# Designing a minibinder against Listeria Lmo0379

The target is the Lmo0379 protein from Listeria.

Target sequence: MFKIIESKIKSQGQLSYFKDSHEFISEPRINSDTTILVGYIYIGFDSEYNESTQIWGFHHDFNWKSSKLTPPKFIQGKIILNEDFINPGESKRIGAANSWETIYDESSGWLRFGGVNNSVETCYVEFFPNTIMGIDENGDITELWLCPTLK

Starting minibinder: QKKYKLLVKLHRFSNGGVDIIFLVYNKENPSDYEVVSFIVDSEEAAFLIKERTFKIVSDWEFKVIDSDGNRLTLERVKVEEVEEV

The predicted pose of the binder on its target:
Amino acid sequence: MFKIIESKIKSQGQLSYFKDSHEFISEPRINSDTTILVGYIYIGFDSEYNESTQIWGFHHDFNWKSSKLTPPKFIQGKIILNEDFINPGESKRIGAANSWETIYDESSGWLRFGGVNNSVETCYVEFFPNTIMGIDENGDITELWLCPTLK
Amino acid sequence: QKKYKLLVKLHRFSNGGVDIIFLVYNKENPSDYEVVSFIVDSEEAAFLIKERTFKIVSDWEFKVIDSDGNRLTLERVKVEEVEEV
């Protein structure tokens, strides 16, 4: 489903979480034609290169579990959406996320939305500031690691 | 007076489709909540679902149709107990 391009160029912007509306918002807004739904979080991809842009969307905090988190080692880069998976302008939901849980570390501000992941070959890519996707050896998303500014 | 809050979010796609999301939660006990969403073909369809959802709940249930066409019922609440935010 996904491929990775490593890049030393860091994306610019800010990931925020608005508690009253239960939403993630990435700024500045980047145009996205294709959307992958991970729960109710949207991951955008541009139409020109099928490259990841940013996230936004709804994610309530009523069932978050508190625990200490250490984010994994990650690379800077972009995620490429496979053209065979989805047509430009379409949206597709990732079914695995229905069973995922959210863990939040209040001391560091890191949040993990994901399932049980026993793969040692998962690659973690920061494609927007404080926005990390885990991708396993099959090219499937395993988790999101997010460190939003709280609003 | 109102015991529950309703949060409604609409997210548009490039093809004109909309994902409409409903969160209903108890103000005094947020662990008492329900979330459901639909992907529909237009903003007009999303607006009709939102409007009909409030009207349907007036009779003891909150009925929402998910993206698979299944009806969901929030049997624990009435419309007069719900405040849209």

Every structure and every effect on binding described here is computed by a predictive model, not measured.

## Round 1

What happens when binder Ile21 changes to Pro and Pro30 to Asp?

Prediction: The variant ranks worse than the starting design, our first reference. Ile21, in strand 2, originally rests against target Tyr40 and Phe58, and loop residue Pro30 against target Phe62. The variant cannot be placed reliably. Proline may disrupt the strand, though either substitution could be responsible.

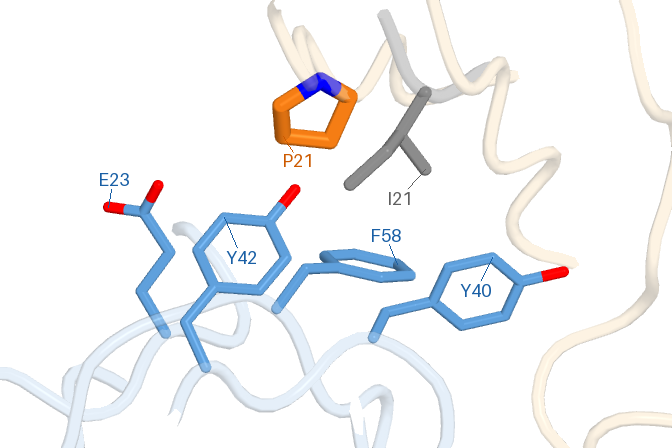
Ile21 to Pro, overlaid on the earlier pose, with the old side chain gray, the new orange, and target Glu23, Tyr40, Tyr42 and Phe58 blue. These views use one predicted model apiece and draw its polar contacts as dashes; the text follows the consensus of the predictions, so the two can differ.

## Round 2

How does the binder fare with Lys9 to Met and Ile21 to Val?

Prediction: Modelled affinity falls. In the reference, Lys9 on strand 1 forms a salt bridge with target Glu23. Methionine lacks the charge, and valine offers target Tyr40 and Phe58 less surface. Either could matter, but the new pose is uncertain.

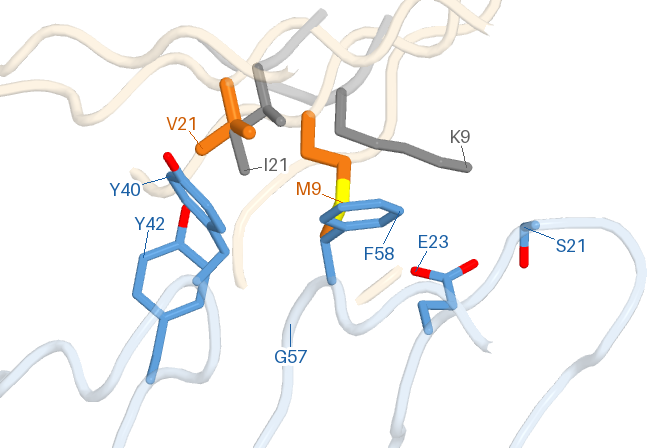
Lys9 to Met and Ile21 to Val, near target Glu23, Tyr40 and Phe58.

## Round 3

What follows from Phe13 to Met and Tyr25 to Gly in the binder?

Prediction: Computed binding is weaker, and no dependable pose emerges. The substitutions remove the rings covering target Thr35, Leu37 and Ser91 (from Phe13, strand 1) and target Phe62 (from Tyr25, strand 2), which probably costs packing.

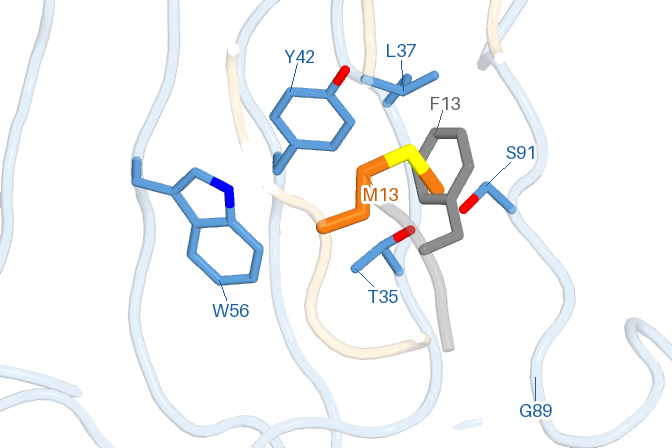
Phe13 to Met, near target Thr35, Leu37 and Ser91.

## Round 4

What if binder Lys9 goes to Asp and Ile21 to Met?

Prediction: The design ranks worse. Its placement is unresolved, but aspartate might repel target Glu23, and flexible methionine may fit target Tyr40 and Phe58 less snugly than branched isoleucine.

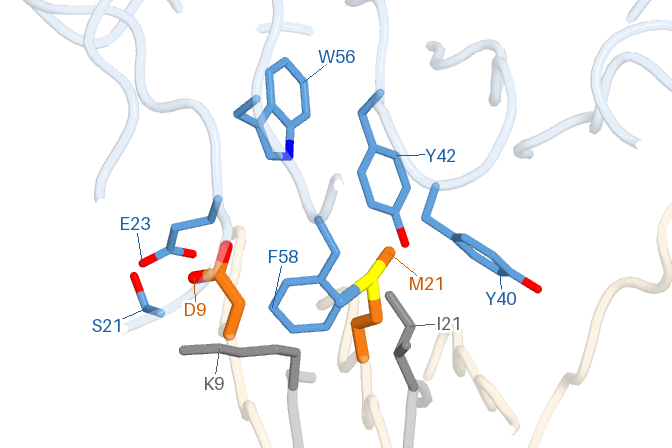
Lys9 to Asp and Ile21 to Met, near target Glu23, Tyr40 and Phe58.

## Round 5

What does binder Phe13 to His do alone?

Prediction: It brings a predicted loss, with no trustworthy pose. Histidine keeps a ring but is smaller and more polar, suggesting that the patch around target Leu37 prefers a large hydrophobic partner.

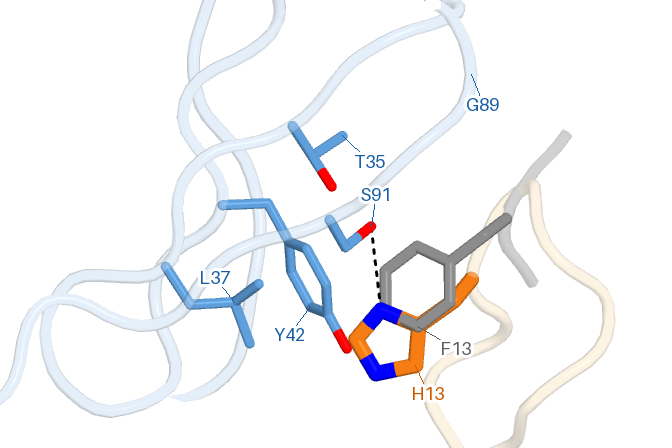
Phe13 to His, beside target Thr35, Leu37 and Ser91.

## Round 6

How does Val36 to Phe, in binder strand 3, compare?

Prediction: Modelled affinity rises, and this design becomes the reference. Both side chains only graze target Tyr40. Elsewhere, binder Lys9 gains contact with target Ser21, while binder Pro30 loses its packing against target Phe62. These contacts do not explain the gain.

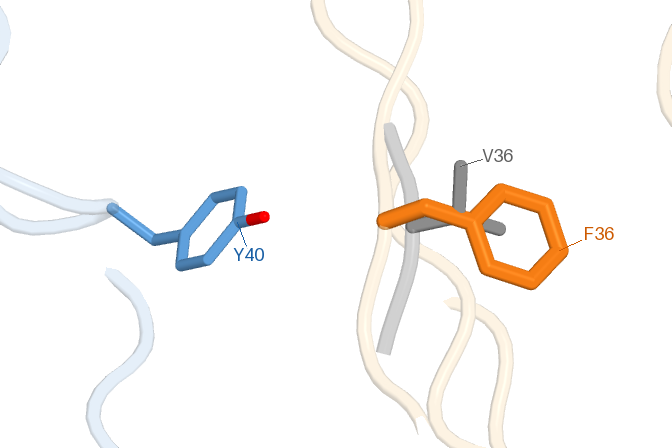
Val36 to Phe, beside target Tyr40.

## Round 7

What about Ile39 to Gln, further along that binder strand?

Prediction: The variant is predicted to bind worse. Ile39 only brushes target Leu37 and Arg93, and the variant has no reliable pose, so the contacts leave the cause open.

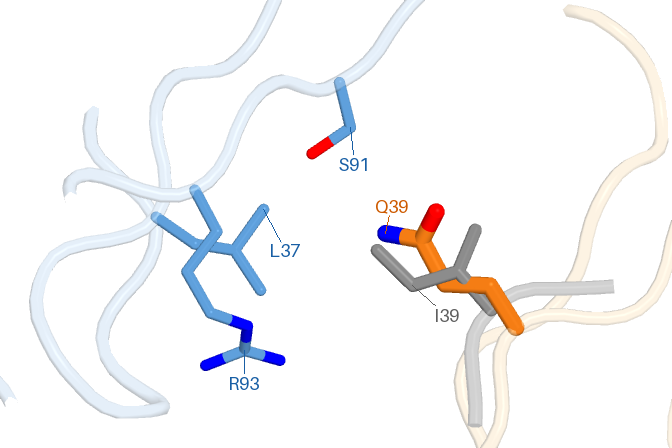
Ile39 to Gln, near target Leu37, Ser91 and Arg93.

## Round 8

What comes of binder Leu7 to Asn with Ile21 to Met?

Prediction: The pair ranks worse. Leu7, on strand 1, lightly touches target Ser21, His22 and Phe58 in the reference; the variant's contacts are uncertain. Met21 again accompanies a loss, but is not tested alone.

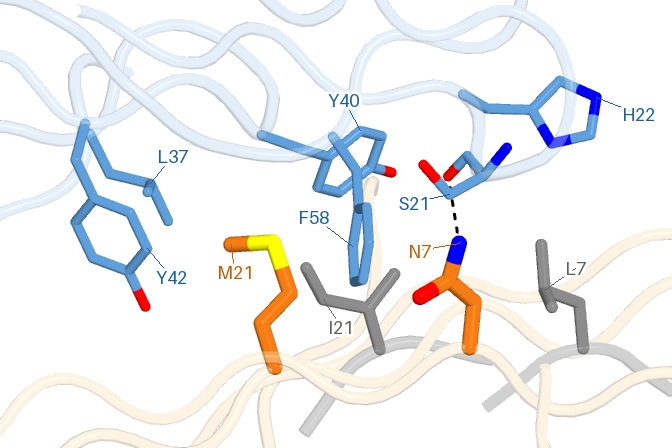
Leu7 to Asn and Ile21 to Met, near target Ser21, His22, Tyr40 and Phe58.

## Round 9

How do binder Asp19 to Glu and Val35 to Asp play out?

Prediction: The predicted gain is large, and both enter the reference. On strand 2, Glu19 keeps the hydrogen bond to target Tyr42 and the salt bridge to target Arg93, while its packing shifts from Tyr42 to Tyr40. On strand 3, Val35 lay against target Tyr40 and His60; Asp35 stays against Tyr40 and hydrogen bonds to it.

Binder Leu23 now meets target His60, and binder Pro30 regains target Phe62, although binder Lys9 loses target Ser21 and binder Ser37 its hydrogen bond to target Arg93. A closer polar fit around Tyr40 is a plausible cause, but neither substitution can be credited alone.

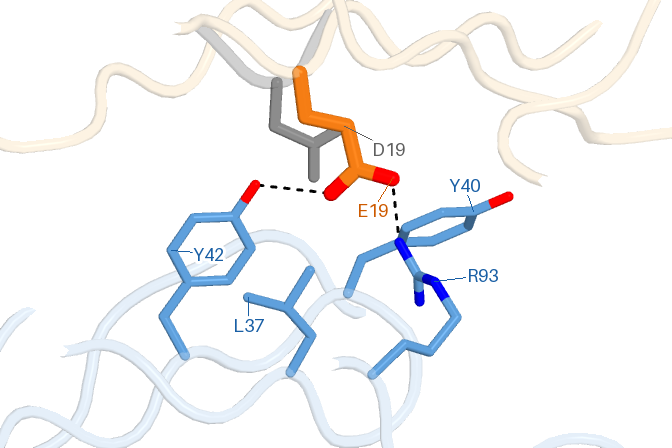
Asp19 to Glu, among target Leu37, Tyr40, Tyr42 and Arg93.

## Round 10

What is the effect of binder Tyr25 to Lys and Pro30 to Val?

Prediction: Computed binding is far weaker. Lys25 still lies against target Phe62, but Val30 hardly reaches it. The tyrosine and proline rings probably cradle this aromatic side chain better.

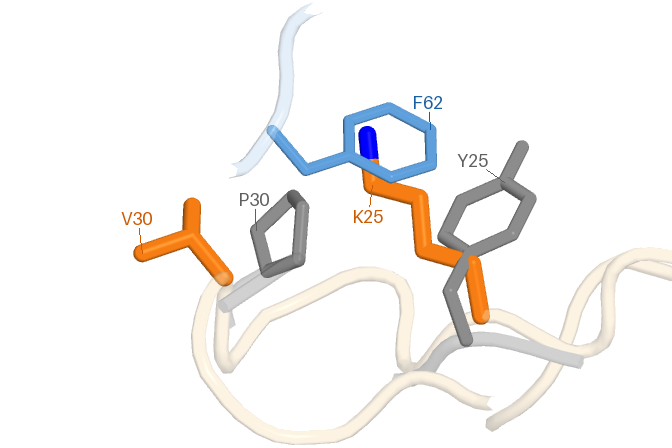
Tyr25 to Lys and Pro30 to Val, around target Phe62.

## Round 11

What if binder His11 changes to Tyr and Ile65 to Val?

Prediction: The design ranks better, and both substitutions carry forward. His11, on strand 1, hydrogen bonds to target Tyr42 and contacts Tyr42, Gly57 and Phe58. Tyr11 keeps that packing, adds target Trp56, and hydrogen bonds instead to target Glu23 and the Gly57 backbone. Binder Lys9 also regains target Ser21. Loop position 65 has no stable target contact either way, so the larger ring and its hydroxyl are the likelier cause, though not tested separately.

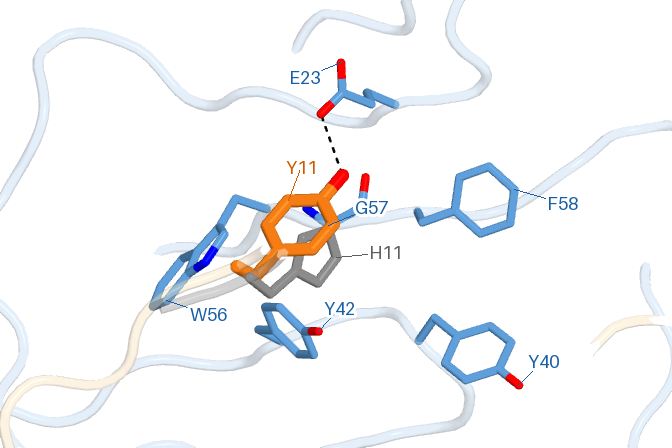
His11 to Tyr, among target Glu23, Tyr42, Trp56, Gly57 and Phe58.

## Round 12

How does the binder respond to Phe13 to Thr and Ile39 to Trp?

Prediction: Expected affinity falls. Phe13 covers target Thr35, Leu37, Tyr42 and Ser91, whereas threonine only skims the last two, and Trp39 finds no lasting contact. The neighboring binder loop rearranges its contacts, with Asn15 losing its hydrogen bond to the target Gly89 backbone. Uncovering the patch probably contributes.

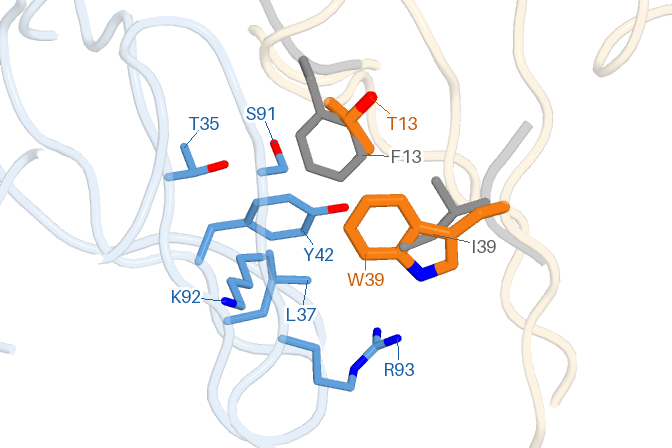
Phe13 to Thr and Ile39 to Trp, near target Thr35, Leu37, Tyr42 and Arg93.

## Round 13

What results from binder Glu19 to Ile and Pro30 to Trp?

Prediction: The variant ranks far worse and cannot be positioned with confidence. Isoleucine cannot make glutamate's polar links to target Tyr42 and Arg93, and tryptophan may crowd target Phe62.

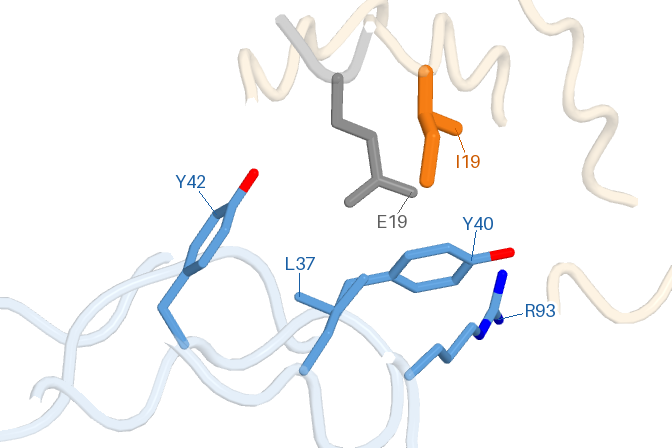
Glu19 to Ile, near target Tyr40, Tyr42 and Arg93.

## Round 14

What about binder Phe13 to Ile with Ile39 to His?

Prediction: There is a large predicted loss. Ile13 keeps only target Tyr42, His39 makes no persistent contact, and binder Asn15 again loses its bond to target Gly89. A branched side chain seems unable to span the patch, though His39 may share the cost.

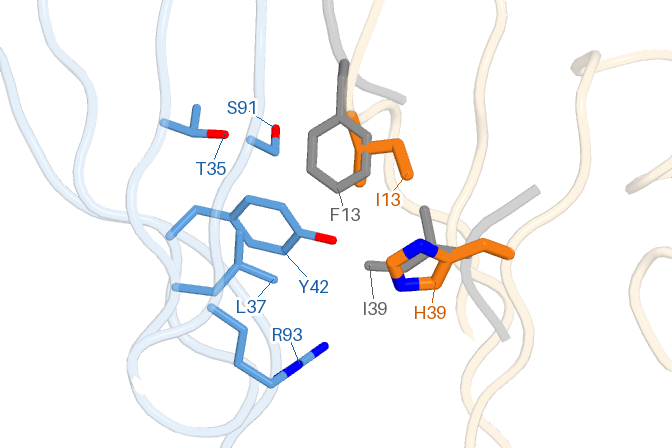
Phe13 to Ile and Ile39 to His, near target Leu37, Tyr42, Ser91 and Arg93.

## Round 15

How does binder Phe13 to Leu fare by itself?

Prediction: It is predicted to bind worse. Leucine retains target Tyr42 and Ser91 but gives up Thr35 and Leu37. Binder Ser14 gains a hydrogen bond to target Thr35, while binder Asn15 loses its own to target Gly89. Hydrophobicity alone apparently cannot replace the ring's reach.

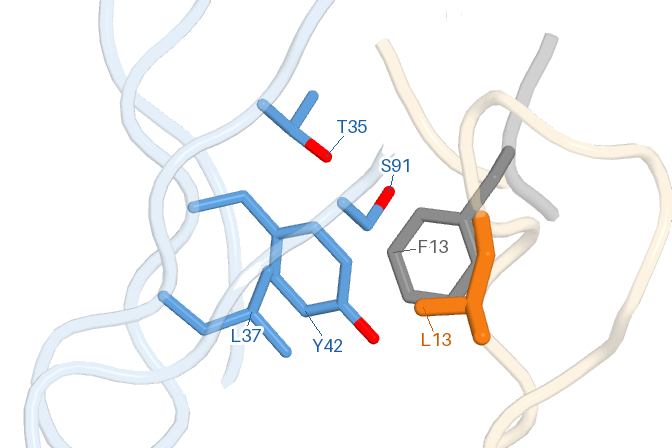
Phe13 to Leu, beside target Thr35, Leu37, Tyr42 and Ser91.

## Round 16

What do binder Ile21 to Ala and Tyr25 to Phe do together?

Prediction: Modelled affinity falls sharply. Ala21 still touches target Tyr40 but not Phe58, while Phe25 preserves contact with target Phe62. Binder Phe13 also slips off target Thr35 and Leu37. A gap at position 21 is a likely cause, although the missing tyrosine hydroxyl could matter too.

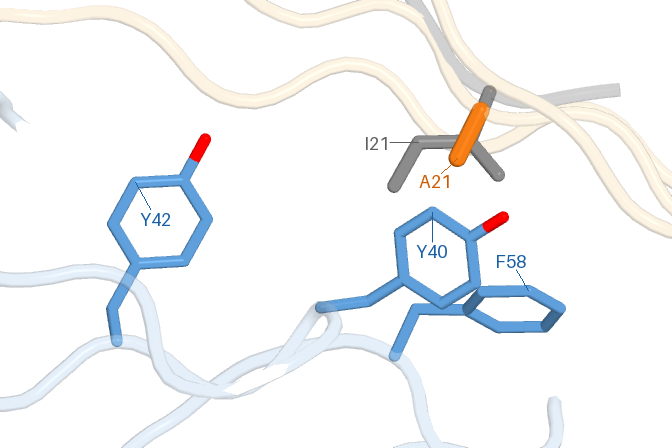
Ile21 to Ala, near target Tyr40, Tyr42 and Phe58.

## Round 17

What happens with Asp66 to Met in a binder loop?

Prediction: The ranking is essentially unchanged, and the reference stays. Neither side chain steadily engages the target, which probably explains the tolerance.

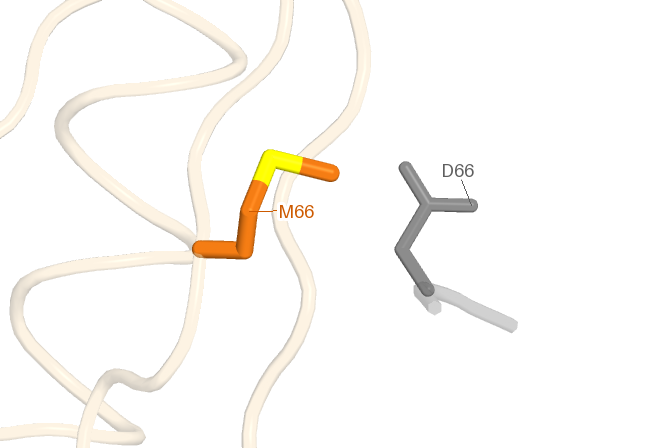
Asp66 to Met, with the old binder overlaid on the new pose and no target residue close enough to draw.

## Round 18

How do Phe36 to Leu and Ser37 to Gly, in binder strand 3, compare?

Prediction: Computed binding is much weaker. Leu36, like phenylalanine, only grazes target Tyr40, and Gly37 replaces serine's packing there with a backbone hydrogen bond. Binder Lys9 loses packing against target Ser21 and Glu23, though binder Asp35 gains a hydrogen bond to target His60. Glycine may loosen the strand, and losing Phe36 may undo its earlier benefit.

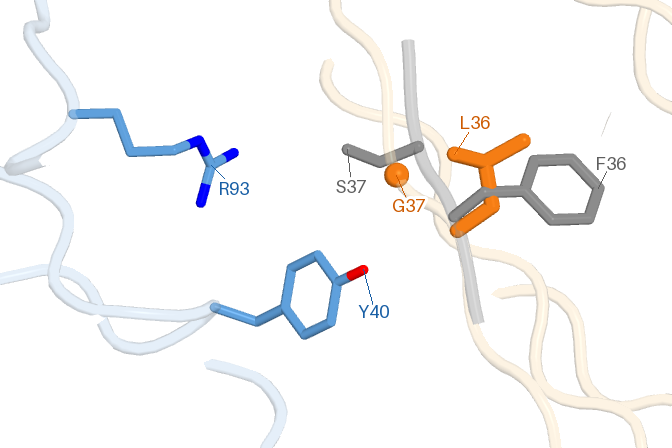
Phe36 to Leu and Ser37 to Gly, near target Tyr40 and Arg93.

## The resulting design

The best design comes from round 11 and ranks far better than the start. It carries His11 to Tyr, Asp19 to Glu, Val35 to Asp, Val36 to Phe and Ile65 to Val.

Final sequence: QKKYKLLVKLYRFSNGGVEIIFLVYNKENPSDYEDFSFIVDSEEAAFLIKERTFKIVSDWEFKVVDSDGNRLTLERVKVEEVEEV

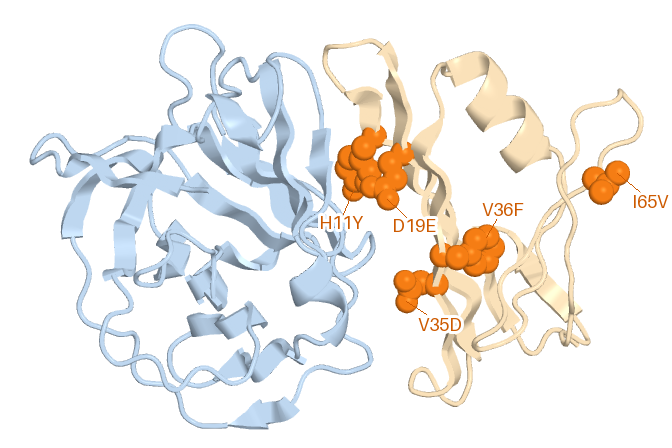
The final complex, with the target pale blue, the binder pale orange and the substituted side chains as orange spheres.

## What this target wants

The predictions favor a binder sheet that covers the target's aromatic residues and supplies polar partners around them. On strand 1, they prefer Tyr11 against target Tyr42, Trp56 and Phe58, and Phe13 across target Thr35, Leu37 and Ser91. Acidic Glu19 and Asp35 are favored as a pair around target Tyr40, Tyr42 and Arg93. Binder Phe36 and Ile39 are also preferred, despite little direct contact.

Paired substitutions suggest, less firmly, keeping positive Lys9 opposite target Glu23, branched hydrophobic Ile21 against target Tyr40 and Phe58, and the rings of Tyr25 and Pro30 around target Phe62.

The predictions disfavor smaller or nonaromatic side chains at binder position 13. With the same caution about pairs, they also disfavor removing the charges at 9 and 19, shrinking Ile21, or putting proline or glycine into the contacting strands.